Engineer: The site on this (2Fe-2S) ferredoxin from Terriglobus is mostly helical and thick with carboxylates, with lysines and a few hydrophobic residues among them. How does a nanobody grip so much charge in competition with water?

The target sequence is MAVPERQILVCINERDPSASRPSCRNEGSKKLKDELKDLVKDAGLKGRVRVLETSCMDQCEHAAVCVVYPDNVWYSFVKAKDAEEIVQEHLLNNRPVEHLLHDNPANLAHAERRAEKRN

The starting nanobody, numbered sequentially rather than by an antibody scheme, is QVQLVESGGGLVQAGGSLRLSCAASGFTIKKNRMRWYRQAPGKEREWVAAIFWLGGSSYYADSVKGRFTISRDNAKNTVYLQMNSLKPEDTAVYYCNVRASISENDFVDYWGQGTQVTVSA

Here is the predicted structure of the unmutated complex.
């Protein structure tokens, strides 16, 4: 049994609704993970790509967050509806999805605004 | 209400061809992932093909790759499955499916009633 070529790790941590910091589960990450698994099957990638759940990866201001390894490409503010683009562009065609990148200036600014509202 | 109606099934000799159609109503296929599944007697329903809404890329189960082609006509709101070089093993009820987005994070699967394909030796 061979190891997968790639893994996409999806944070599914859930915080109490009273918490000031966002969490990926509360931003829909479990549904994102489920949609990614369905798409991996539809794209014939089962066995080559694994979709994994993780605990908090400490990027909660960017929730929902997922990361692709071995590429080390981090995605921010991801919704389940974005899953098809990630599978099509990145996992099948090796083109990271630029508008979802963690370090995209718009996403950095969005996360900064979330952090400021927390205070 | 969402409906999917399959047609084009029938009896065909091995090596022959059929084209299945799936007419959709109650939603537009343009922004939804469309799929074909099949179920042979005594077996579980199995995935056959999918067409992604983004970019229109199509994907196939290994057992049909090179023989079947999924396509769509957005103007007619219809998905097709062109089946060539048919084998007795392709005998099944064929189902059309839509994986419809109902919000940023929610999807629902809708199914047609199916169309019978029978391939004789």
């Amino acid at each position: 049994m061979a190891v997968p070529e790639r893994q996409i790790l999806v944070c599914i941590n859930e915080r109490d609704p009273s918490a000031s910091r966002p969490s990926c589960r509360n931003e829909g990450s479990k549904k994102l993970k489920d949609e990614l698994k369905d798409l991996v099957k539809d794209a014939g990638l089962k066995g080559r790509v694994r979709v994994l759940e993780t605990s908090c990866m400490d990027q909660c201001e960017h929730a929902a967050v997922c990361v692709v390894y071995p590429d080390n490409v981090w995605y921010s503010f991801v919704k389940a509806k974005d899953a098809e683009e990630i599978v099509q562009e990145h996992l099948l065609n090796n083109r990271p999805v630029e508008h979802l990148l963690h370090d995209n200036p718009a996403n950095l600014a969005h996360a900064e605004r979330r952090a400021e509202k927390r205070n | 209400q969402v409906q999917l109606v399959e047609s084009g099934g029938g009896l065909v000799q091995a090596g022959g061809s059929l084209r299945l159609s799936c007419a959709a109503s109650g939603f537009t296929i343009k922004k939804n992932r469309m799929r074909w599944y099949r179920q042979a007697p005594g077996k579980e329903r199995e995935w056959v093909a999918a067409i992604f809404w983004l970019g229109g890329s199509s994907y196939y189960a290994d057992s049909v790759k090179g023989r079947f082609t999924i396509s769509r006509d957005n103007a007619k709101n219809t998905v097709y499955l062109q089946m060539n070089s048919l084998k007795p093993e392709d005998t099944a009820v064929y189902y059309c499916n839509v994986r419809a987005s109902i919000s940023e994070n929610d999807f629902v699967d809708y199914w047609g009633q199916g169309t019978q394909v029978t391939v004789s030796a």

Analyst: All structures and binding effects here are computed, not measured. Initially, binder Arg33, Arg35 and Arg99 face the target's Glu35, Asp38 and Asp42. CDR2 covers the target's Leu39, Ala43, Glu84 and Gln88, while CDR3 reaches its Lys31 and Lys79 to Lys81. This is our first working design, and each variant is compared with the current one.

Engineer: Suppose someone swaps asparagine 105 to aspartate and phenylalanine 107 to isoleucine. Is that an upgrade?

Analyst: No, a large predicted downgrade. Asn105 hydrogen-bonds to the backbone of target Ala80, and Phe107 rests against target Glu35, Ala80 and Lys81. The variant has no reliable placement, so its contacts cannot explain the loss.

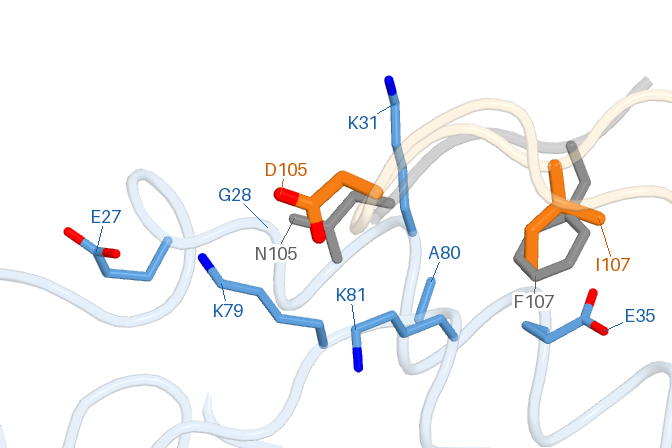
Asparagine 105 to aspartate and phenylalanine 107 to isoleucine near target Lys31 and Ala80, with old side chains gray, new ones orange and target residues blue. These views use one predicted model apiece and draw its polar contacts as dashes; the discussion ignores those that don't recur across predictions.

Engineer: Will phenylalanine 52 to histidine, with asparagine 105 to histidine, let the binder engage more strongly?

Analyst: No, less strongly, by prediction. Phe52 spans the target's Leu39, Asp42, Ala43, Glu84 and Gln88, whereas the smaller, more polar histidine keeps only Glu84. His105 also lacks the hydrogen bond to target Ala80. Either loss could matter.

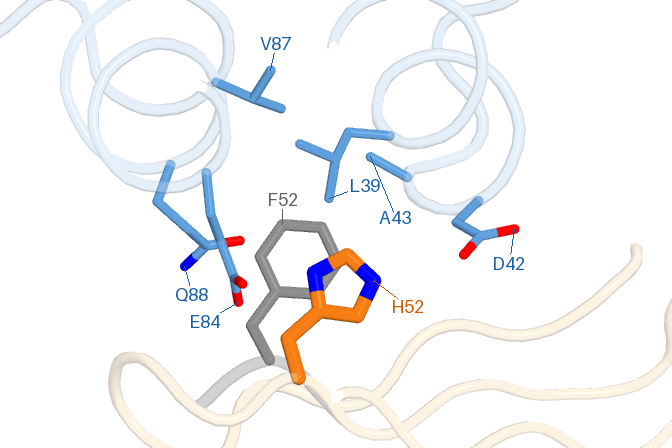
Phenylalanine 52 to histidine near target Leu39, Ala43 and Glu84.

Engineer: Good or bad for binding: arginine 35 to threonine, phenylalanine 52 to tryptophan and aspartate 106 to asparagine?

Analyst: Bad, the predictions say. Tryptophan covers much the same patch, but Thr35 gives up salt bridges to target Asp38 and Asp42, and Asn106 reduces the bridge with target Lys31 to a hydrogen bond. Lost charge pairing is a plausible cause.

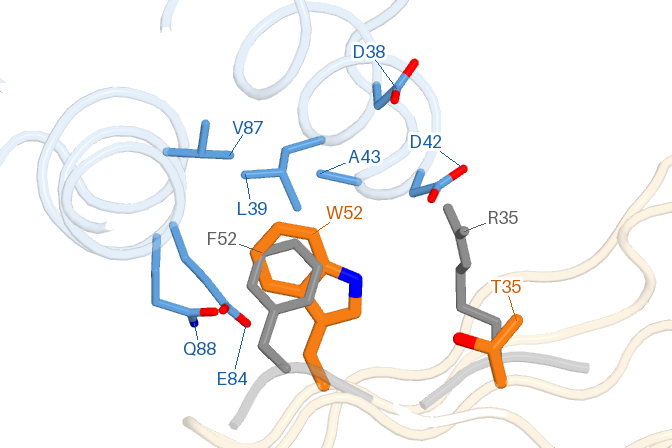
Phenylalanine 52 to tryptophan and arginine 35 to threonine near target Asp38, Leu39 and Asp42.

Engineer: For tighter binding, is a variant with phenylalanine 52 to tyrosine, asparagine 105 to aspartate and phenylalanine 107 to threonine worth synthesizing?

Analyst: No, it is predicted to bind far worse. The substitutions disturb both the CDR2 hydrophobic contact and CDR3's hold around target Ala80. No dependable pose emerges, so the tyrosine cannot be judged separately.

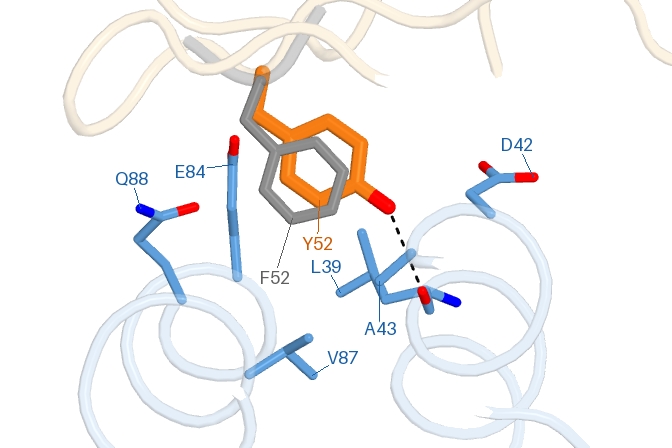
Phenylalanine 52 to tyrosine near target Leu39, Ala43 and Gln88.

Engineer: True or false: arginine 33 to phenylalanine, with asparagine 105 to serine, makes a weaker binder.

Analyst: True, much weaker in prediction. Arg33 in CDR1 bridges the target's Glu35, Asp38 and Asp42, which an uncharged ring cannot do. That is my suspicion, but Asn105 changes too and the pose is uncertain.

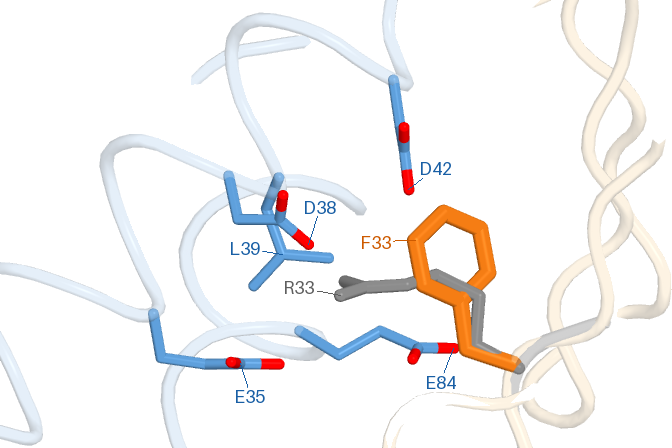
Arginine 33 to phenylalanine, laid onto the earlier design's pose, near target Glu35, Asp38 and Asp42.

Engineer: Would arginine 33 to glutamine plus arginine 35 to histidine be an upgrade?

Analyst: No, a steep computed downgrade. Both replacements can hydrogen-bond, but they are shorter and largely neutral. The binder finds no settled position, suggesting that polarity alone does not satisfy the target's Asp38 and Asp42.

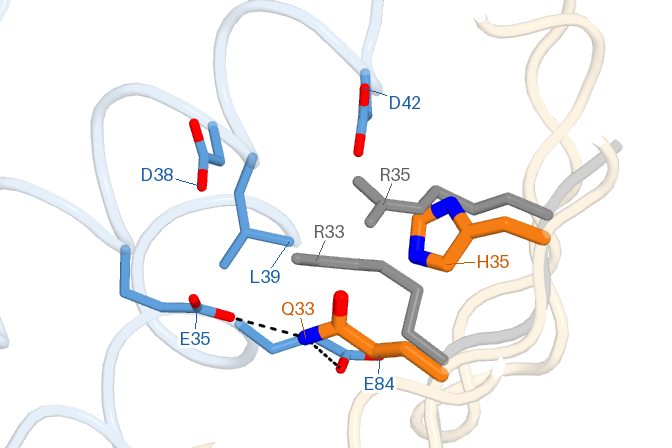
Arginine 33 to glutamine and arginine 35 to histidine near target Asp38 and Asp42.

Engineer: Will arginine 33 to serine, serine 57 to asparagine and tyrosine 59 to leucine strengthen engagement?

Analyst: No, predicted engagement is far weaker. Besides removing Arg33's charge, this alters Ser57, which hydrogen-bonds to target Gln88, and Tyr59, which lies against target Asp42, Ala43 and Leu92. Without a trustworthy pose, I cannot divide the blame.

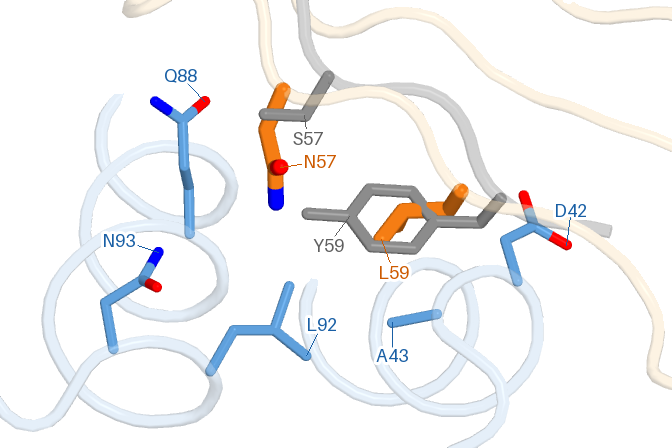
Tyrosine 59 to leucine and serine 57 to asparagine near target Ala43, Gln88 and Leu92.

Engineer: Good or bad: arginine 33 to tryptophan, tryptophan 53 to histidine and phenylalanine 107 to aspartate?

Analyst: Very bad, as modelled. The arginine goes again, along with Trp53, which hydrogen-bonds to target Glu84, and Asp107 might repel target Glu35. That remains conjecture, because the variant docks unconvincingly.

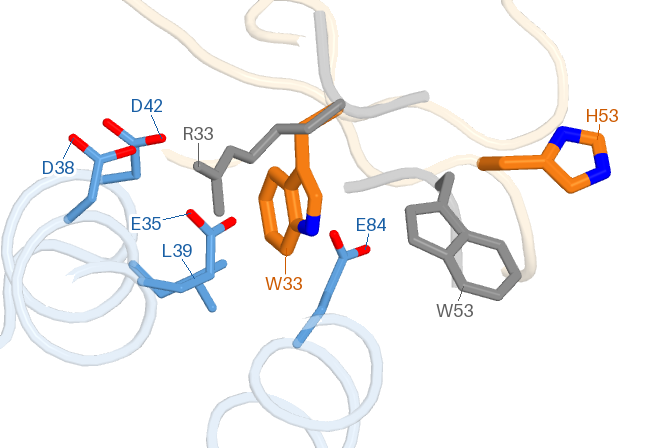
Arginine 33 to tryptophan and tryptophan 53 to histidine, laid onto the earlier design's pose, near target Asp38 and Glu84.

Engineer: Is glycine 55 to arginine with glutamate 104 to aspartate worth synthesizing?

Analyst: Yes, likely worth it, since predicted binding improves. Gly55 makes no lasting contact, while arginine reaches target Gln88 and bridges Glu89, despite the target's Arg95 nearby. The shorter Asp104 keeps the backbone hydrogen bonds to target Ala80 and Lys81 and adds a salt bridge to Lys81. Either new pair may help, and both substitutions enter the working design.

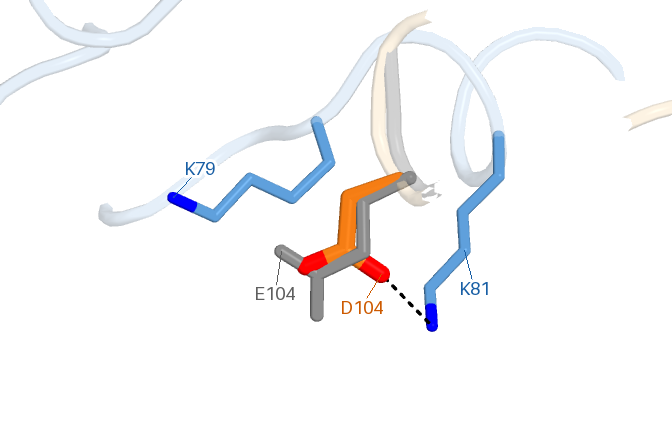
Glutamate 104 to aspartate near target Lys79 and Lys81.

Engineer: True or false: tryptophan 53 to arginine, with tyrosine 59 to histidine, weakens binding.

Analyst: False, predicted binding strengthens, and both carry forward. Arg53 keeps the backbone hydrogen bond to target Glu84 and trades tryptophan's other contacts there for a hydrogen bond to the backbone of target Lys81. His59 touches the same residues as tyrosine. The contacts hardly explain the gain, though added positive charge may suit this acidic surface.

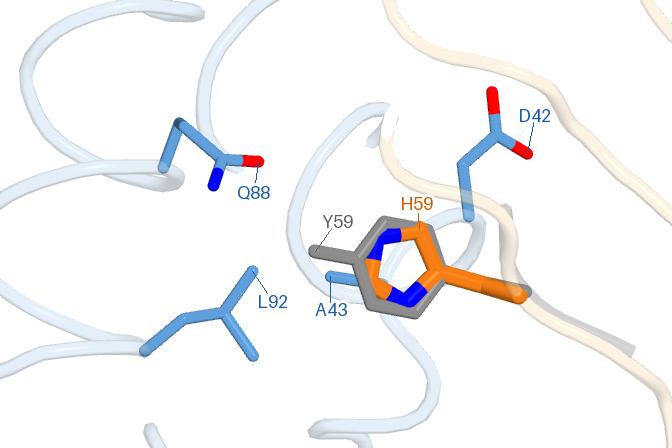
Tyrosine 59 to histidine near target Asp42, Ala43 and Leu92.

Engineer: Suppose we take methionine 34 to alanine, glycine 56 to serine and serine 101 to arginine. An upgrade?

Analyst: Yes, a predicted upgrade, and all three join the working design. Positions 34 and 56 make no stable target contact before or after. Arg101 leans against target Lys81, which serine only grazes, despite their like charges. Meanwhile binder Arg33 gains a bridge to target Glu84, so the benefit may be indirect.

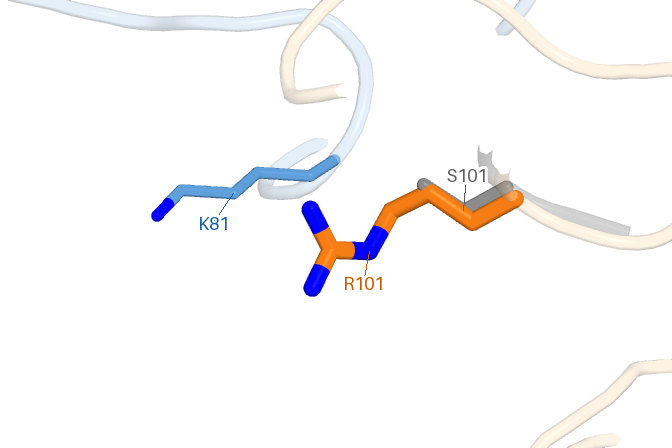
Serine 101 to arginine near target Lys81.

Engineer: Will arginine 33 to phenylalanine and arginine 99 to tyrosine make it engage more strongly?

Analyst: No, far less strongly in the model. Phe33 still touches target Leu39 and Asp42, and Tyr99 hydrogen-bonds to target Glu35, but both arginines' salt bridges vanish. Binder Arg35 also loses target Asp38. Covering these acids apparently cannot replace pairing with them.

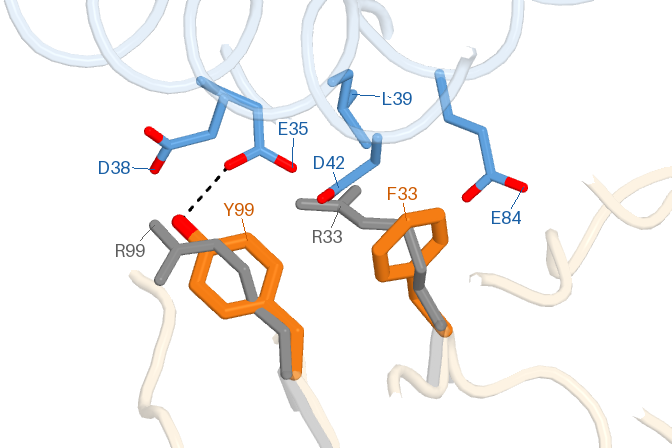
Arginine 33 to phenylalanine and arginine 99 to tyrosine near target Glu35, Asp38 and Asp42.

Engineer: Good or bad: leucine 54 to arginine and asparagine 105 to arginine?

Analyst: Bad for predicted binding. Arg54 adds bridges to target Glu85 and Glu89. However, Arg105 forfeits asparagine's hydrogen bonds to the backbone of target Glu27 and Ala80 and approaches the target's positive Lys79, while binder Asp104 loses its bridge to Lys81. The CDR3 losses may outweigh the CDR2 gains.

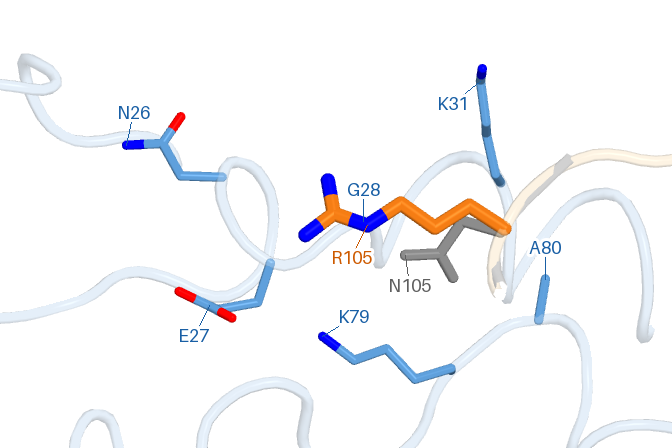
Asparagine 105 to arginine near target Glu27, Lys79 and Ala80.

Engineer: Is asparagine 105 to tyrosine with phenylalanine 107 to alanine worth synthesizing?

Analyst: Probably not; predicted binding looks about unchanged, so the working design stays. Tyr105 touches target Gly28 and Lys79 without asparagine's hydrogen bonds, and Ala107 falls out of contact. New bridges, from binder Arg101 to target Glu35 and binder Asp104 to target Lys79, may compensate. Neither original side chain seems indispensable.

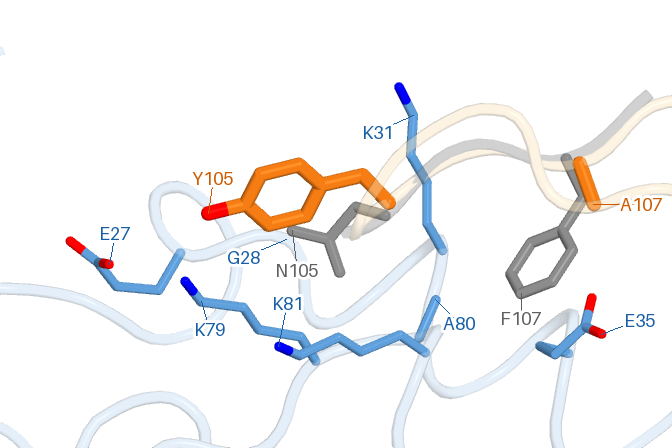
Asparagine 105 to tyrosine and phenylalanine 107 to alanine near target Glu35, Lys79 and Ala80.

Engineer: True or false: arginine 35 to lysine, leucine 54 to tyrosine and aspartate 106 to proline make a weaker binder.

Analyst: True, a much weaker one by computation. Lys35 preserves the bridges to target Asp38 and Asp42. Tyr54, though, loses the backbone hydrogen bond to target Glu84, binder Arg33 loses its bridge there, and Pro106 only brushes target Lys31. Proline may also constrain the loop, but no cause is isolated.

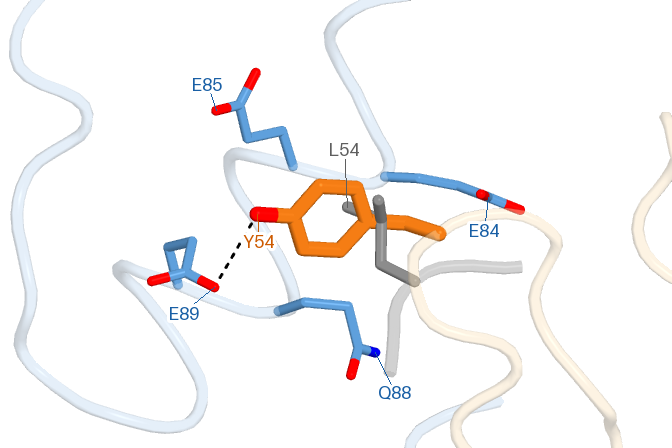
Leucine 54 to tyrosine near target Glu84, Glu85 and Gln88.

Engineer: Would phenylalanine 52 to serine and leucine 54 to glutamate be an upgrade?

Analyst: No, a large downgrade in predicted binding. Serine abandons the target's hydrophobic Leu39, Ala43 and Val87. Glu54 makes no sustained contact where leucine lies along target Glu84, Glu85 and Gln88. Lost burial and charge repulsion probably both contribute.

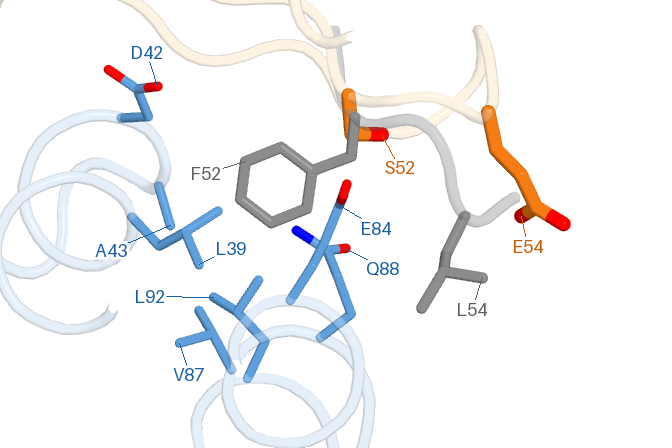
Phenylalanine 52 to serine and leucine 54 to glutamate near target Leu39, Glu84 and Val87.

Engineer: Will arginine 55 to glutamate, with phenylalanine 107 to threonine, tighten engagement?

Analyst: No, it is expected to loosen. Glu55 loses target Gln88 and the Glu89 bridge, without pairing with target Arg95. Thr107 just skims target Glu35. Since alanine at 107 is tolerated in another combination, I suspect the charge reversal, though threonine may contribute.

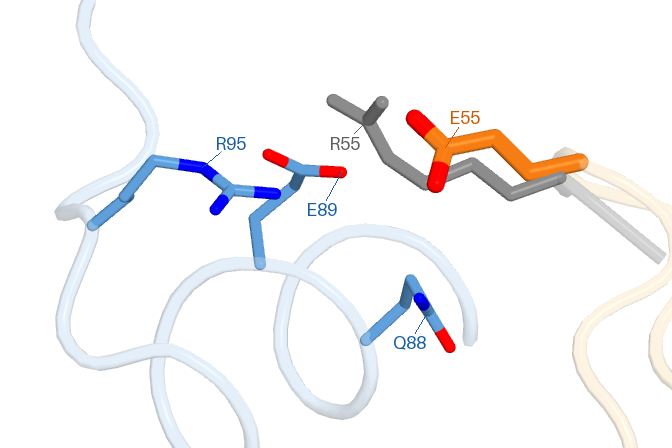
Arginine 55 to glutamate near target Gln88, Glu89 and Arg95.

Engineer: Good or bad: aspartate 104 to glycine and phenylalanine 107 to valine?

Analyst: Bad, in prediction. Gly104 retains the backbone hydrogen bonds but loses side-chain contact with target Lys79 and Lys81, including the salt bridge. Val107 scarcely reaches target Glu35. Binder Arg101 picks up a bridge to that glutamate, apparently too little compensation here.

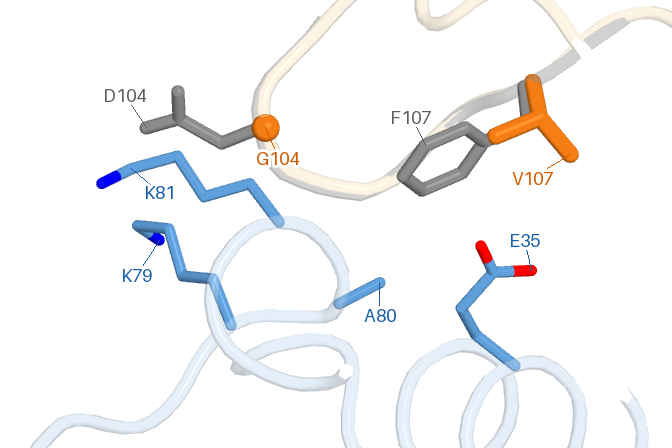
Aspartate 104 to glycine and phenylalanine 107 to valine near target Glu35, Lys79 and Lys81.

Engineer: Is arginine 35 to tyrosine with alanine 50 to lysine worth synthesizing?

Analyst: No, predicted binding is far worse. Lys50 bridges target Asp42, where alanine merely rests, but Tyr35 offers only a hydrogen bond to Asp42, and binder Arg33 loses its bridges to target Asp38 and Asp42. Relocating the positive charge seems to disrupt the network.

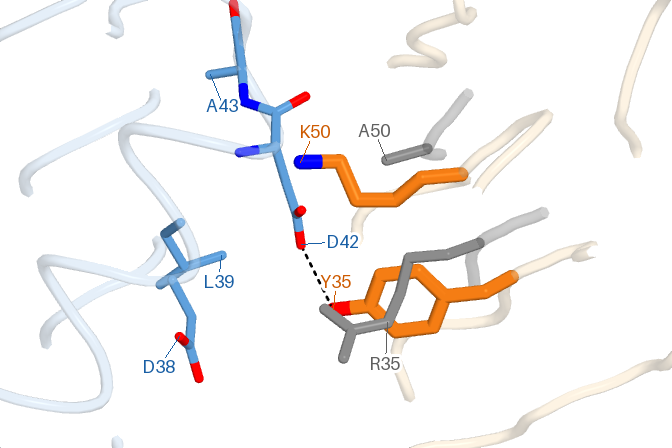
Alanine 50 to lysine and arginine 35 to tyrosine near target Asp38 and Asp42.

Engineer: Which design comes out best overall?

Analyst: The working design, with Ala34, Arg53, Arg55, Ser56, His59, Arg101 and Asp104. It has a confidently modelled interface and is predicted to bind far better than the start.

Its sequence is QVQLVESGGGLVQAGGSLRLSCAASGFTIKKNRARWYRQAPGKEREWVAAIFRLRSSSHYADSVKGRFTISRDNAKNTVYLQMNSLKPEDTAVYYCNVRARISDNDFVDYWGQGTQVTVSA

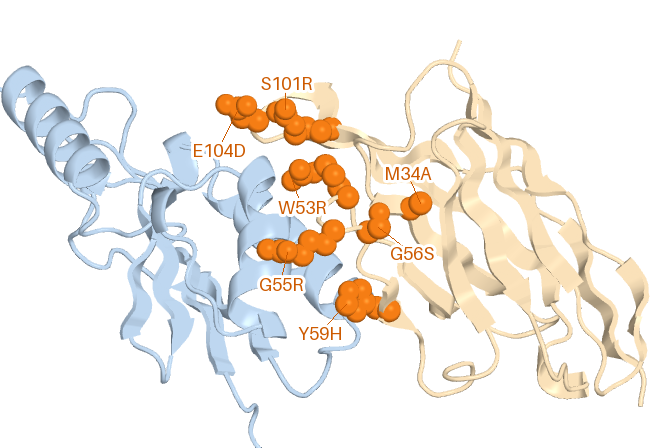
The whole final complex, with the target pale blue, the binder pale orange and side chains that differ from the start as orange spheres.

Engineer: What does this target want from a binder?

Analyst: The predictions favor positive charge placed against its acids: binder Arg33, Arg35 and Arg99 at target Glu35, Asp38 and Asp42, and Arg55 at target Glu89. They favor phenylalanine at binder position 52 over the target's Leu39, Ala43 and Val87, with Leu54 alongside and CDR2 backbone bonds to target Glu84. In CDR3, they favor aspartates at 104 and 106, facing target Lys81 and Lys31. Binder Asn105 and Phe107 make useful-looking contacts but can be replaced in at least one combination.

They disfavor neutralizing the central arginines, shrinking position 52, placing acids at 54 or 55, and adding positive charge where it displaces existing bonds. Because every variant combines substitutions, these preferences for individual positions remain inferences.